Interviewer: How does a small helical binder grip a surface where acidic and basic side chains crowd around a few hydrophobic patches? That is the problem on this AphA-like transcriptional regulator from Rhodospirillales.

The target: MFSDNTLTPREATRLCALGTLSEGPLKYAELAREIRAFISYIIGPSLEVLASSIELLKYEDLIYQSKTDGDNGEEILAITEKGTKEFHLLLTAGLRPSDSDLNKLITALKFRFLNQLNRQEQTEQISLLEYTFTEQLSRLSVLHSQHSKDKGSFSIWLDREIKELEGKLLWLRKFNEELASN

The starting 64-residue minibinder: SEEEKRQLYRILLEQAQVVLDKEMKKLYAELGIKDDDDFSNPEMFARFDEALKPVMGEVKKILQ

Modelled complex:
Amino acid sequence: MFSDNTLTPREATRLCALGTLSEGPLKYAELAREIRAFISYIIGPSLEVLASSIELLKYEDLIYQSKTDGDNGEEILAITEKGTKEFHLLLTAGLRPSDSDLNKLITALKFRFLNQLNRQEQTEQISLLEYTFTEQLSRLSVLHSQHSKDKGSFSIWLDREIKELEGKLLWLRKFNEELASN
Amino acid sequence: SEEEKRQLYRILLEQAQVVLDKEMKKLYAELGIKDDDDFSNPEMFARFDEALKPVMGEVKKILQ
Repeated sequence: MFSDNTLTPREATRLCALGTLSEGPLKYAELAREIRAFISYIIGPSLEVLASSIELLKYEDLIYQSKTDGDNGEEILAITEKGTKEFHLLLTAGLRPSDSDLNKLITALKFRFLNQLNRQEQTEQISLLEYTFTEQLSRLSVLHSQHSKDKGSFSIWLDREIKELEGKLLWLRKFNEELASN
Repeated sequence: SEEEKRQLYRILLEQAQVVLDKEMKKLYAELGIKDDDDFSNPEMFARFDEALKPVMGEVKKILQ
């Protein structure tokens, strides 16, 4: 029921850039610093890859150089209407049921920009996350039952992982109920 | 088909980005760019912008 249109690491960087500029124009250095600060916590793109992403976005006419107050010839970047459409496509991309660092980044970006979606879209994205974690929980539960008689630490660790995932699901369900009531 | 066109574009975009990453690494080395402060230096940015033009010509060919 969810799209299998999972983002690549480069597409996650594009999502971050476009989402950041959807909140207002920024100087080139400010945009690069914002992307790096947010993404480096989970995935740290090199400076060259950040610059490549920005220049490619400009070439695609998803962002453009704007002239605004206070610049001293510095490039100020702003999102285009085409860029806003691409931002929404990237933001609503599906997730595979995987516990990867990329999925953690995409999840964080969905929450970072969730308010840019209408309420129905917000609920759909949270439901997508619920589905993803439910599939992960199902796989862990099967693995745990297969090793329930193990004498080592593996069963203990699996139980810990299952409880953590159950907590994430409980939080997501409560969050989604609050979205639907508002 | 809209979905097929988007998937093809994503492939071409990845190819273009790989080329651009490689050329950008060379450009950064040639200009001595090492941190975010270089993005705010107008003289360095002007040199960067000029050197980037032929590289973007190559990117255009991939995305056309």

Designer: It has to match the charges while covering the patches. Binder helix 1 runs past target R10, S52 and L56, helix 2 meets target A29 and R36, and helix 3 lies along target E55 and Y59. Every structure and outcome here is a model's prediction, plausible but unverified by measurement.

Interviewer: The first step mutates the binder with R10L, F39Y and L52F. Does that sacrifice binding strength?

Designer: Yes, predicted strength falls sharply. In the baseline, binder R10 pairs with target E11, F39 rests against target Y28 and A29, and L52 against target E55. The variant has no reliable placement, so I can't say which mutation is responsible.

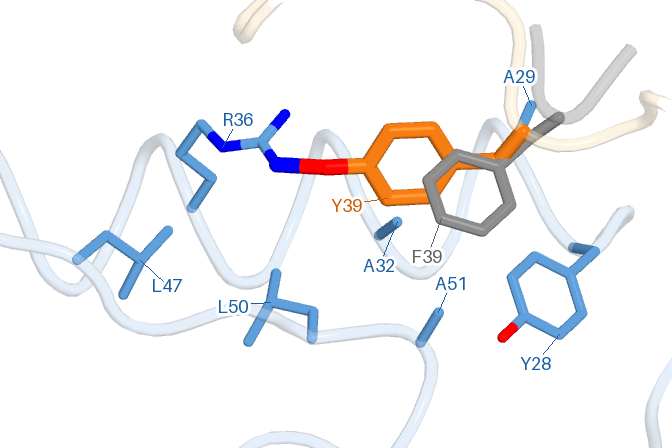
F39Y near target Y28 and A29, with the old side chain gray, the new one orange and target residues blue. Dashes in these pictures mark polar contacts in a single prediction; the discussion ignores those that don't recur across predictions.

Interviewer: Do R10L, S40H and F45R help or hurt?

Designer: They help in the model, and become the baseline. In helix 2, H40 hydrogen-bonds to target E74, which serine only grazed. In helix 3, R45 keeps phenylalanine's contact with target Y28 and adds a salt bridge to target E75, though it sits near the positive target K58. Those gains may outweigh L10 giving up the salt bridge to target E11.

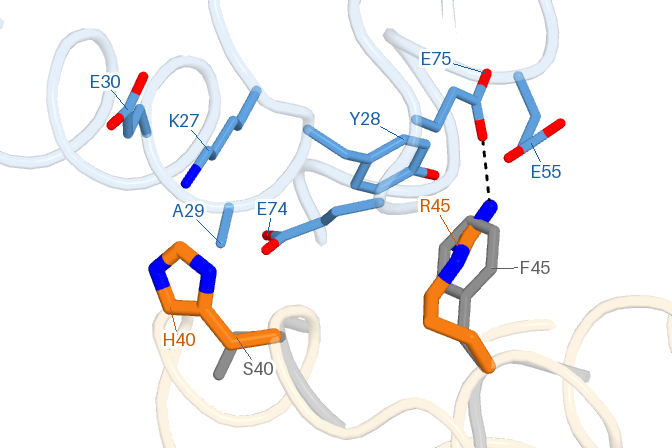
F45R and S40H beside target Y28, A29, E74 and E75.

Interviewer: True or false: adding E14A, L20R and L52I would boost affinity.

Designer: False; predicted affinity drops a long way. Alanine removes binder E14's salt bridge to target R10, while R20 brings a positive charge close to that same arginine, so attraction probably gives way to repulsion. I52 still touches target E55. The baseline stands.

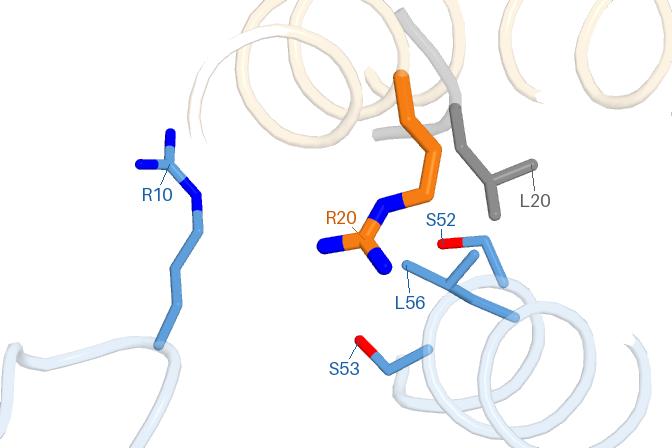
L20R beside target R10, S52 and S53.

Interviewer: Do Q7Y, I11V and D35M cost binding strength?

Designer: Yes, the model expects weaker binding, so they are dropped. Binder positions 7 and 11 make no lasting contact before or after. In the loop, M35 gains a backbone hydrogen bond to target R36, while neighbouring binder D36 loses touch with target A32 and R33. The contacts offer no clear explanation.

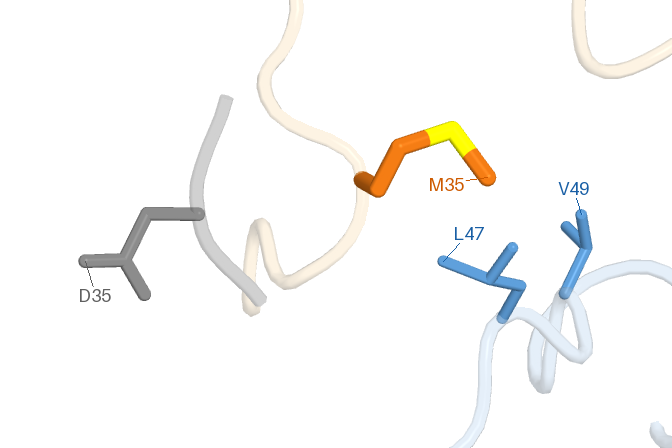
D35M with target L47 and V49, the old binder laid onto the new pose.

Interviewer: What about L10R with D21E: help or hurt?

Designer: They are predicted to help, and both join the baseline. Binder R10 regains its salt bridge to target E11 and its hydrogen bond to the backbone of target T6. The longer E21 keeps aspartate's salt bridge to target R10 but drops the hydrogen bond to target S52, which gains one from binder Q17. The restored charge pair is a plausible cause, though neither mutation is tested alone.

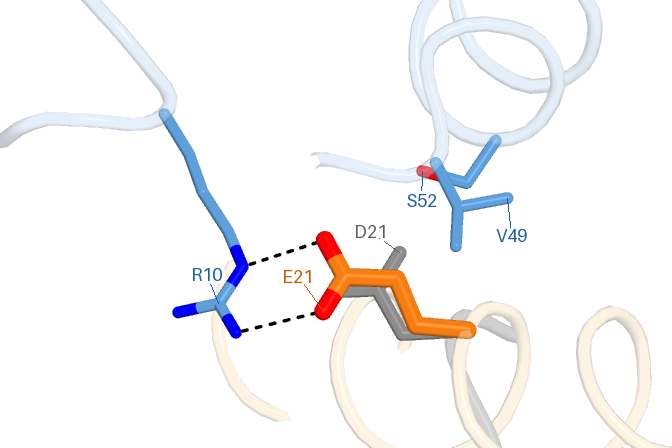
D21E near target R10, V49 and S52.

Interviewer: True or false: D36E, D37E and H40N would raise affinity.

Designer: False; computed affinity is much lower. The glutamates in helix 2 keep the salt bridges to target R36 and R33, but N40 loses histidine's hydrogen bond to target E74. Binder M24, K25 and Y28 also come away from target V49. Preserving charge is apparently not enough, and we keep the baseline.

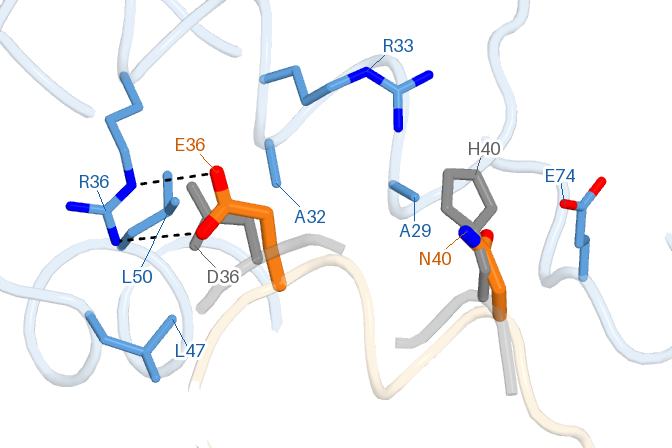
D36E and H40N among target A29, R33, R36 and E74.

Interviewer: Would Y28V, P42H and V59M sacrifice strength?

Designer: Yes, a great deal in the prediction. Binder Y28 in helix 1 lies against target V49, and valine, probably too short, makes no lasting contact. H42 and M59 lose the faint contacts their predecessors had with target N72 and L56. The whole binder shifts, and none of these is kept.

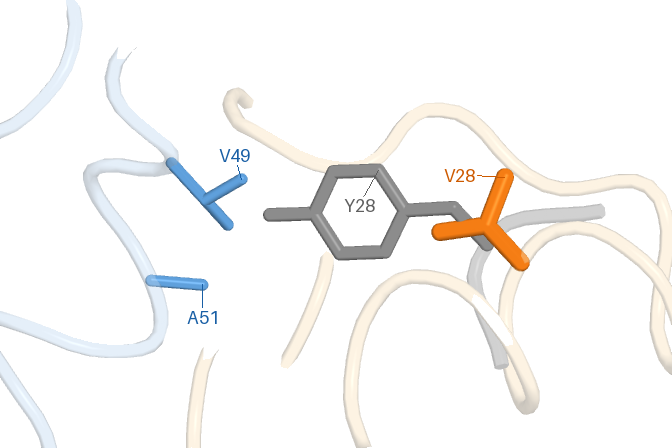
Y28V near target V49 and A51.

Interviewer: Do R45N and L52Y help or hurt?

Designer: They hurt predicted binding badly and are set aside. Short, neutral N45 loses both arginine's salt bridge to target E75 and its contact with target Y28. Binder Y52 adds a hydrogen bond to target E55, but binder F39 and H40 slip off target A29. The new bond seems a poor trade.

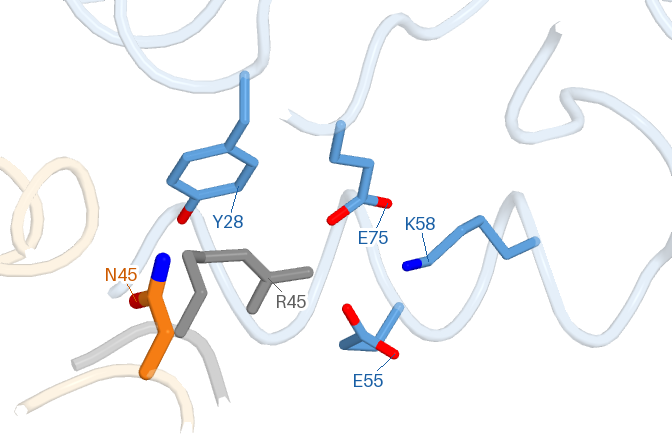
R45N with target Y28, E55, K58 and E75.

Interviewer: True or false: R6Y, R10W and M56E would boost affinity.

Designer: False; modelled affinity falls steeply. The two arginines in helix 1 formed salt bridges to target E86 and E11. Y6 only brushes target E11, and W10 lies against target E11 and R14 with no charge to offer. Binder E56 still meets target Y59, but puts an acid where methionine suited the ring. The baseline stays.

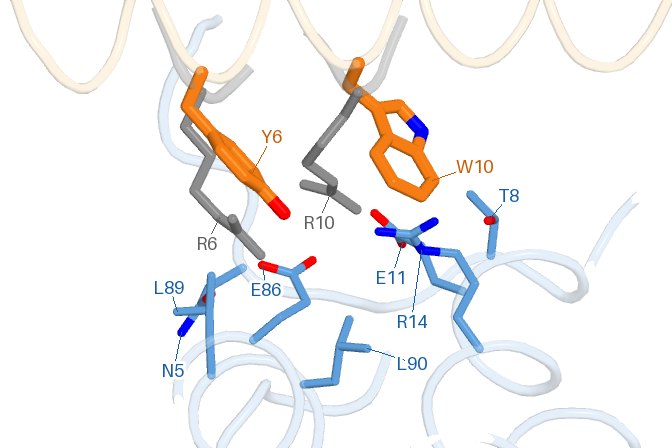
R10W and R6Y near target E11, R14 and E86.

Interviewer: Do Q17F and Y28F give up any strength?

Designer: Yes, the predicted loss is large, so neither stays. Binder Q17 hydrogen-bonds to target S52 and S53. Phenylalanine cannot, though it reaches target R14, and binder F28 moves from target V49 to target L47, E48 and A51. A bulky ring at 17 may disturb how helix 1 sits, but its effect isn't isolated.

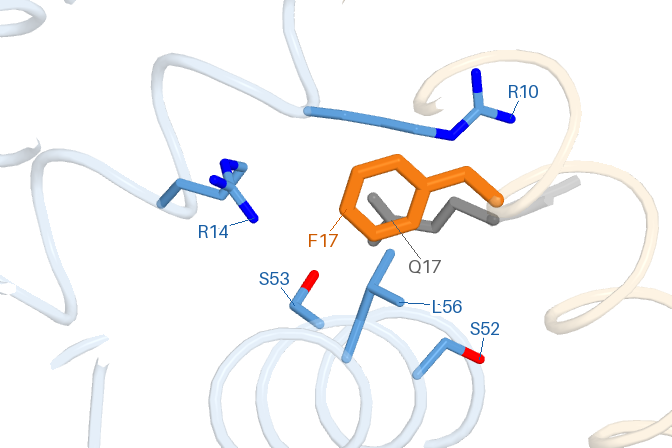
Q17F among target R10, R14, S52, S53 and L56.

Interviewer: Y9W and V59T: help or hurt?

Designer: They hurt considerably in the model and are discarded. Binder W9 touches and hydrogen-bonds to target E60 as tyrosine did, and T59 skims target L56 as valine did, so the local contacts don't explain it. Farther away, binder M24, K25 and Y28 again leave target V49.

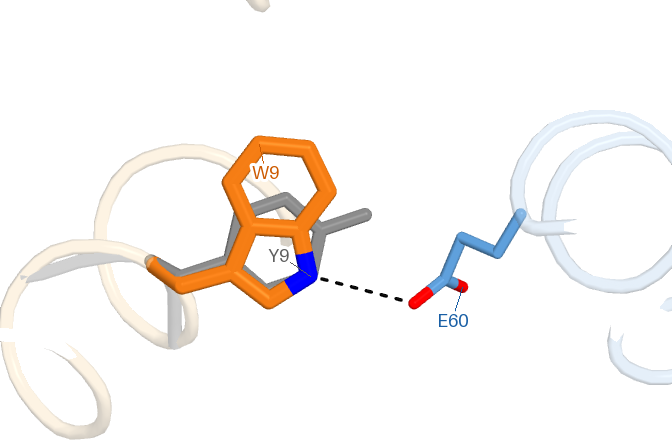
Y9W beside target E60.

Interviewer: True or false: L13V and L52Q would improve affinity.

Designer: False; predicted affinity stays about level, and the baseline holds. Binder L13 nestles against target R14, L56 and E60, which the smaller valine scarcely reaches. Binder Q52 keeps leucine's contact with target E55 and adds a hydrogen bond. The changes may offset each other, or both may matter little.

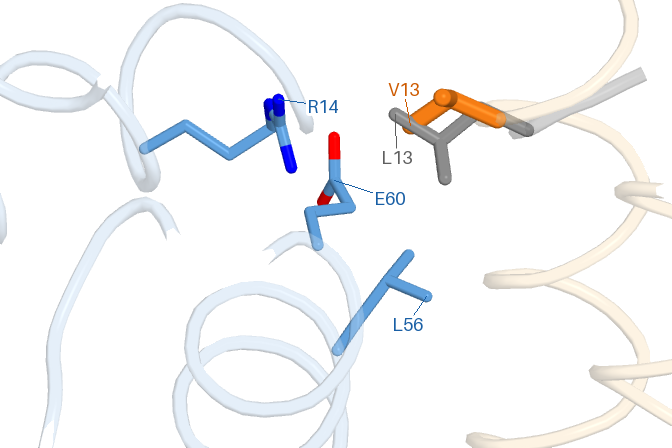
L13V facing target R14, L56 and E60.

Interviewer: Do F39W and M56L sacrifice strength?

Designer: Yes, computed strength is far lower, so both are left out. Binder F39 fits against target Y28 and A29, whereas tryptophan only grazes that tyrosine, perhaps because it is too large. Binder L56 gives up methionine's contact with target Y59. The hold on target V49 also goes.

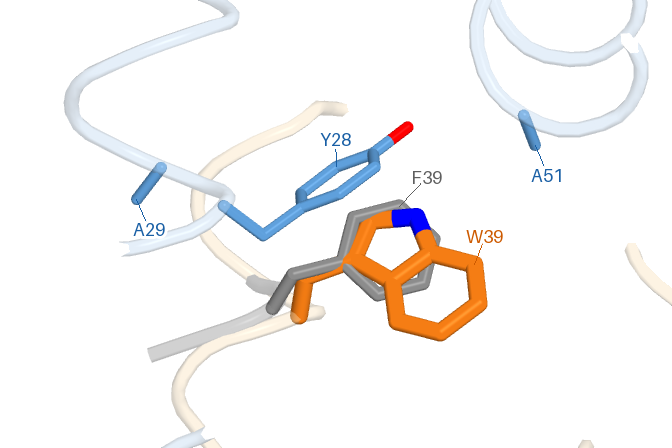
F39W near target Y28, A29 and A51.

Interviewer: Do L20K, E21L and Y28P help or hurt?

Designer: They hurt severely in the prediction, and the baseline remains. Binder L20 covered target S52 and L56, E21 paired with target R10, and Y28 met target V49. The variant finds no dependable pose, so I can only infer that adding a positive charge, removing an acid and putting proline into helix 1 could each contribute.

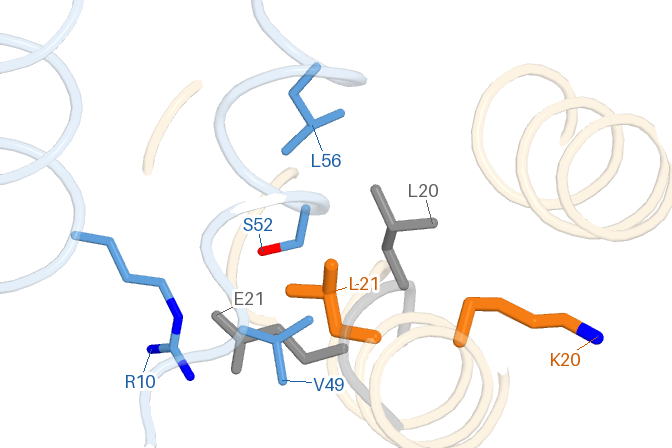
E21L and L20K near target R10, S52 and L56, the variant laid onto the earlier design's pose.

Interviewer: True or false: Q7N, L13I and Q17S would boost affinity.

Designer: False; expected affinity is roughly unchanged, so the baseline is retained. Binder position 7 trades a light touch on target N5 for one on target F2. I13 keeps only target E60, and S17 loses the hydrogen bonds to target S52 and S53. Binder R10 and I11 now reach target F2, which may compensate. Glutamine's bonds therefore look dispensable, at least in this combination.

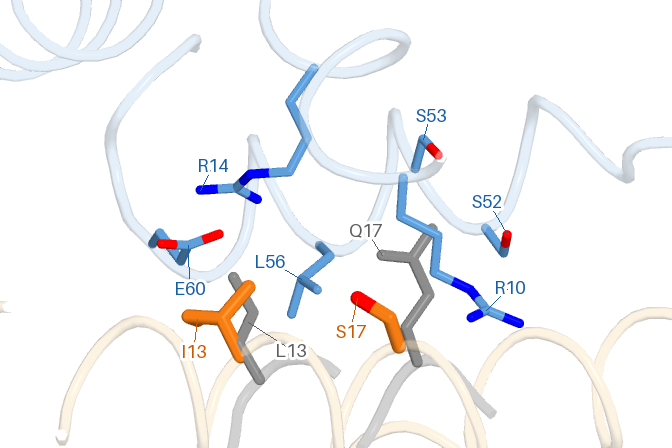
Q17S and L13I near target R14, S52, S53, L56 and E60.

Interviewer: Which design comes out best overall?

Designer: The one carrying D21E, S40H and F45R, with arginine back at binder position 10. It has a confidently modelled interface and is predicted to bind far better than the start.

Its sequence: SEEEKRQLYRILLEQAQVVLEKEMKKLYAELGIKDDDDFHNPEMRARFDEALKPVMGEVKKILQ

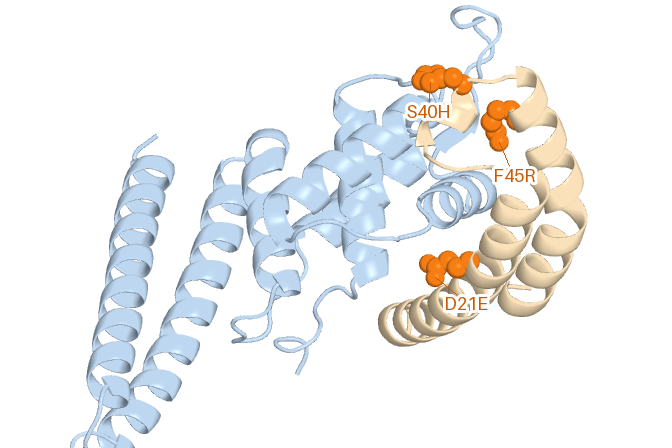
The final complex, with the target pale blue, the binder pale orange and side chains that differ from the start as orange spheres.

Interviewer: So what does this target want from a binder?

Designer: The predictions favor matched charges, although mutations always come in groups, so single positions are inferences. On the binder, that means arginines at 6, 10 and 45 for target E86, E11 and E75, acids at 14 and 21 for target R10, and aspartates at 36 and 37 for target R36 and R33. Histidine at 40 supplies a hydrogen bond to target E74.

They also favor well-fitted hydrophobic and aromatic side chains: binder L20 on target L56, M24 and Y28 on target V49, F39 on target Y28 and A29, and M56 on target Y59. Binder positions 13, 17 and 52 show some tolerance for smaller or polar residues. The changes to avoid, on these predictions, are a positive charge at 20, larger rings at 9 or 39, aromatics at 17 or 52, and anything that pulls helix 1 away from target V49.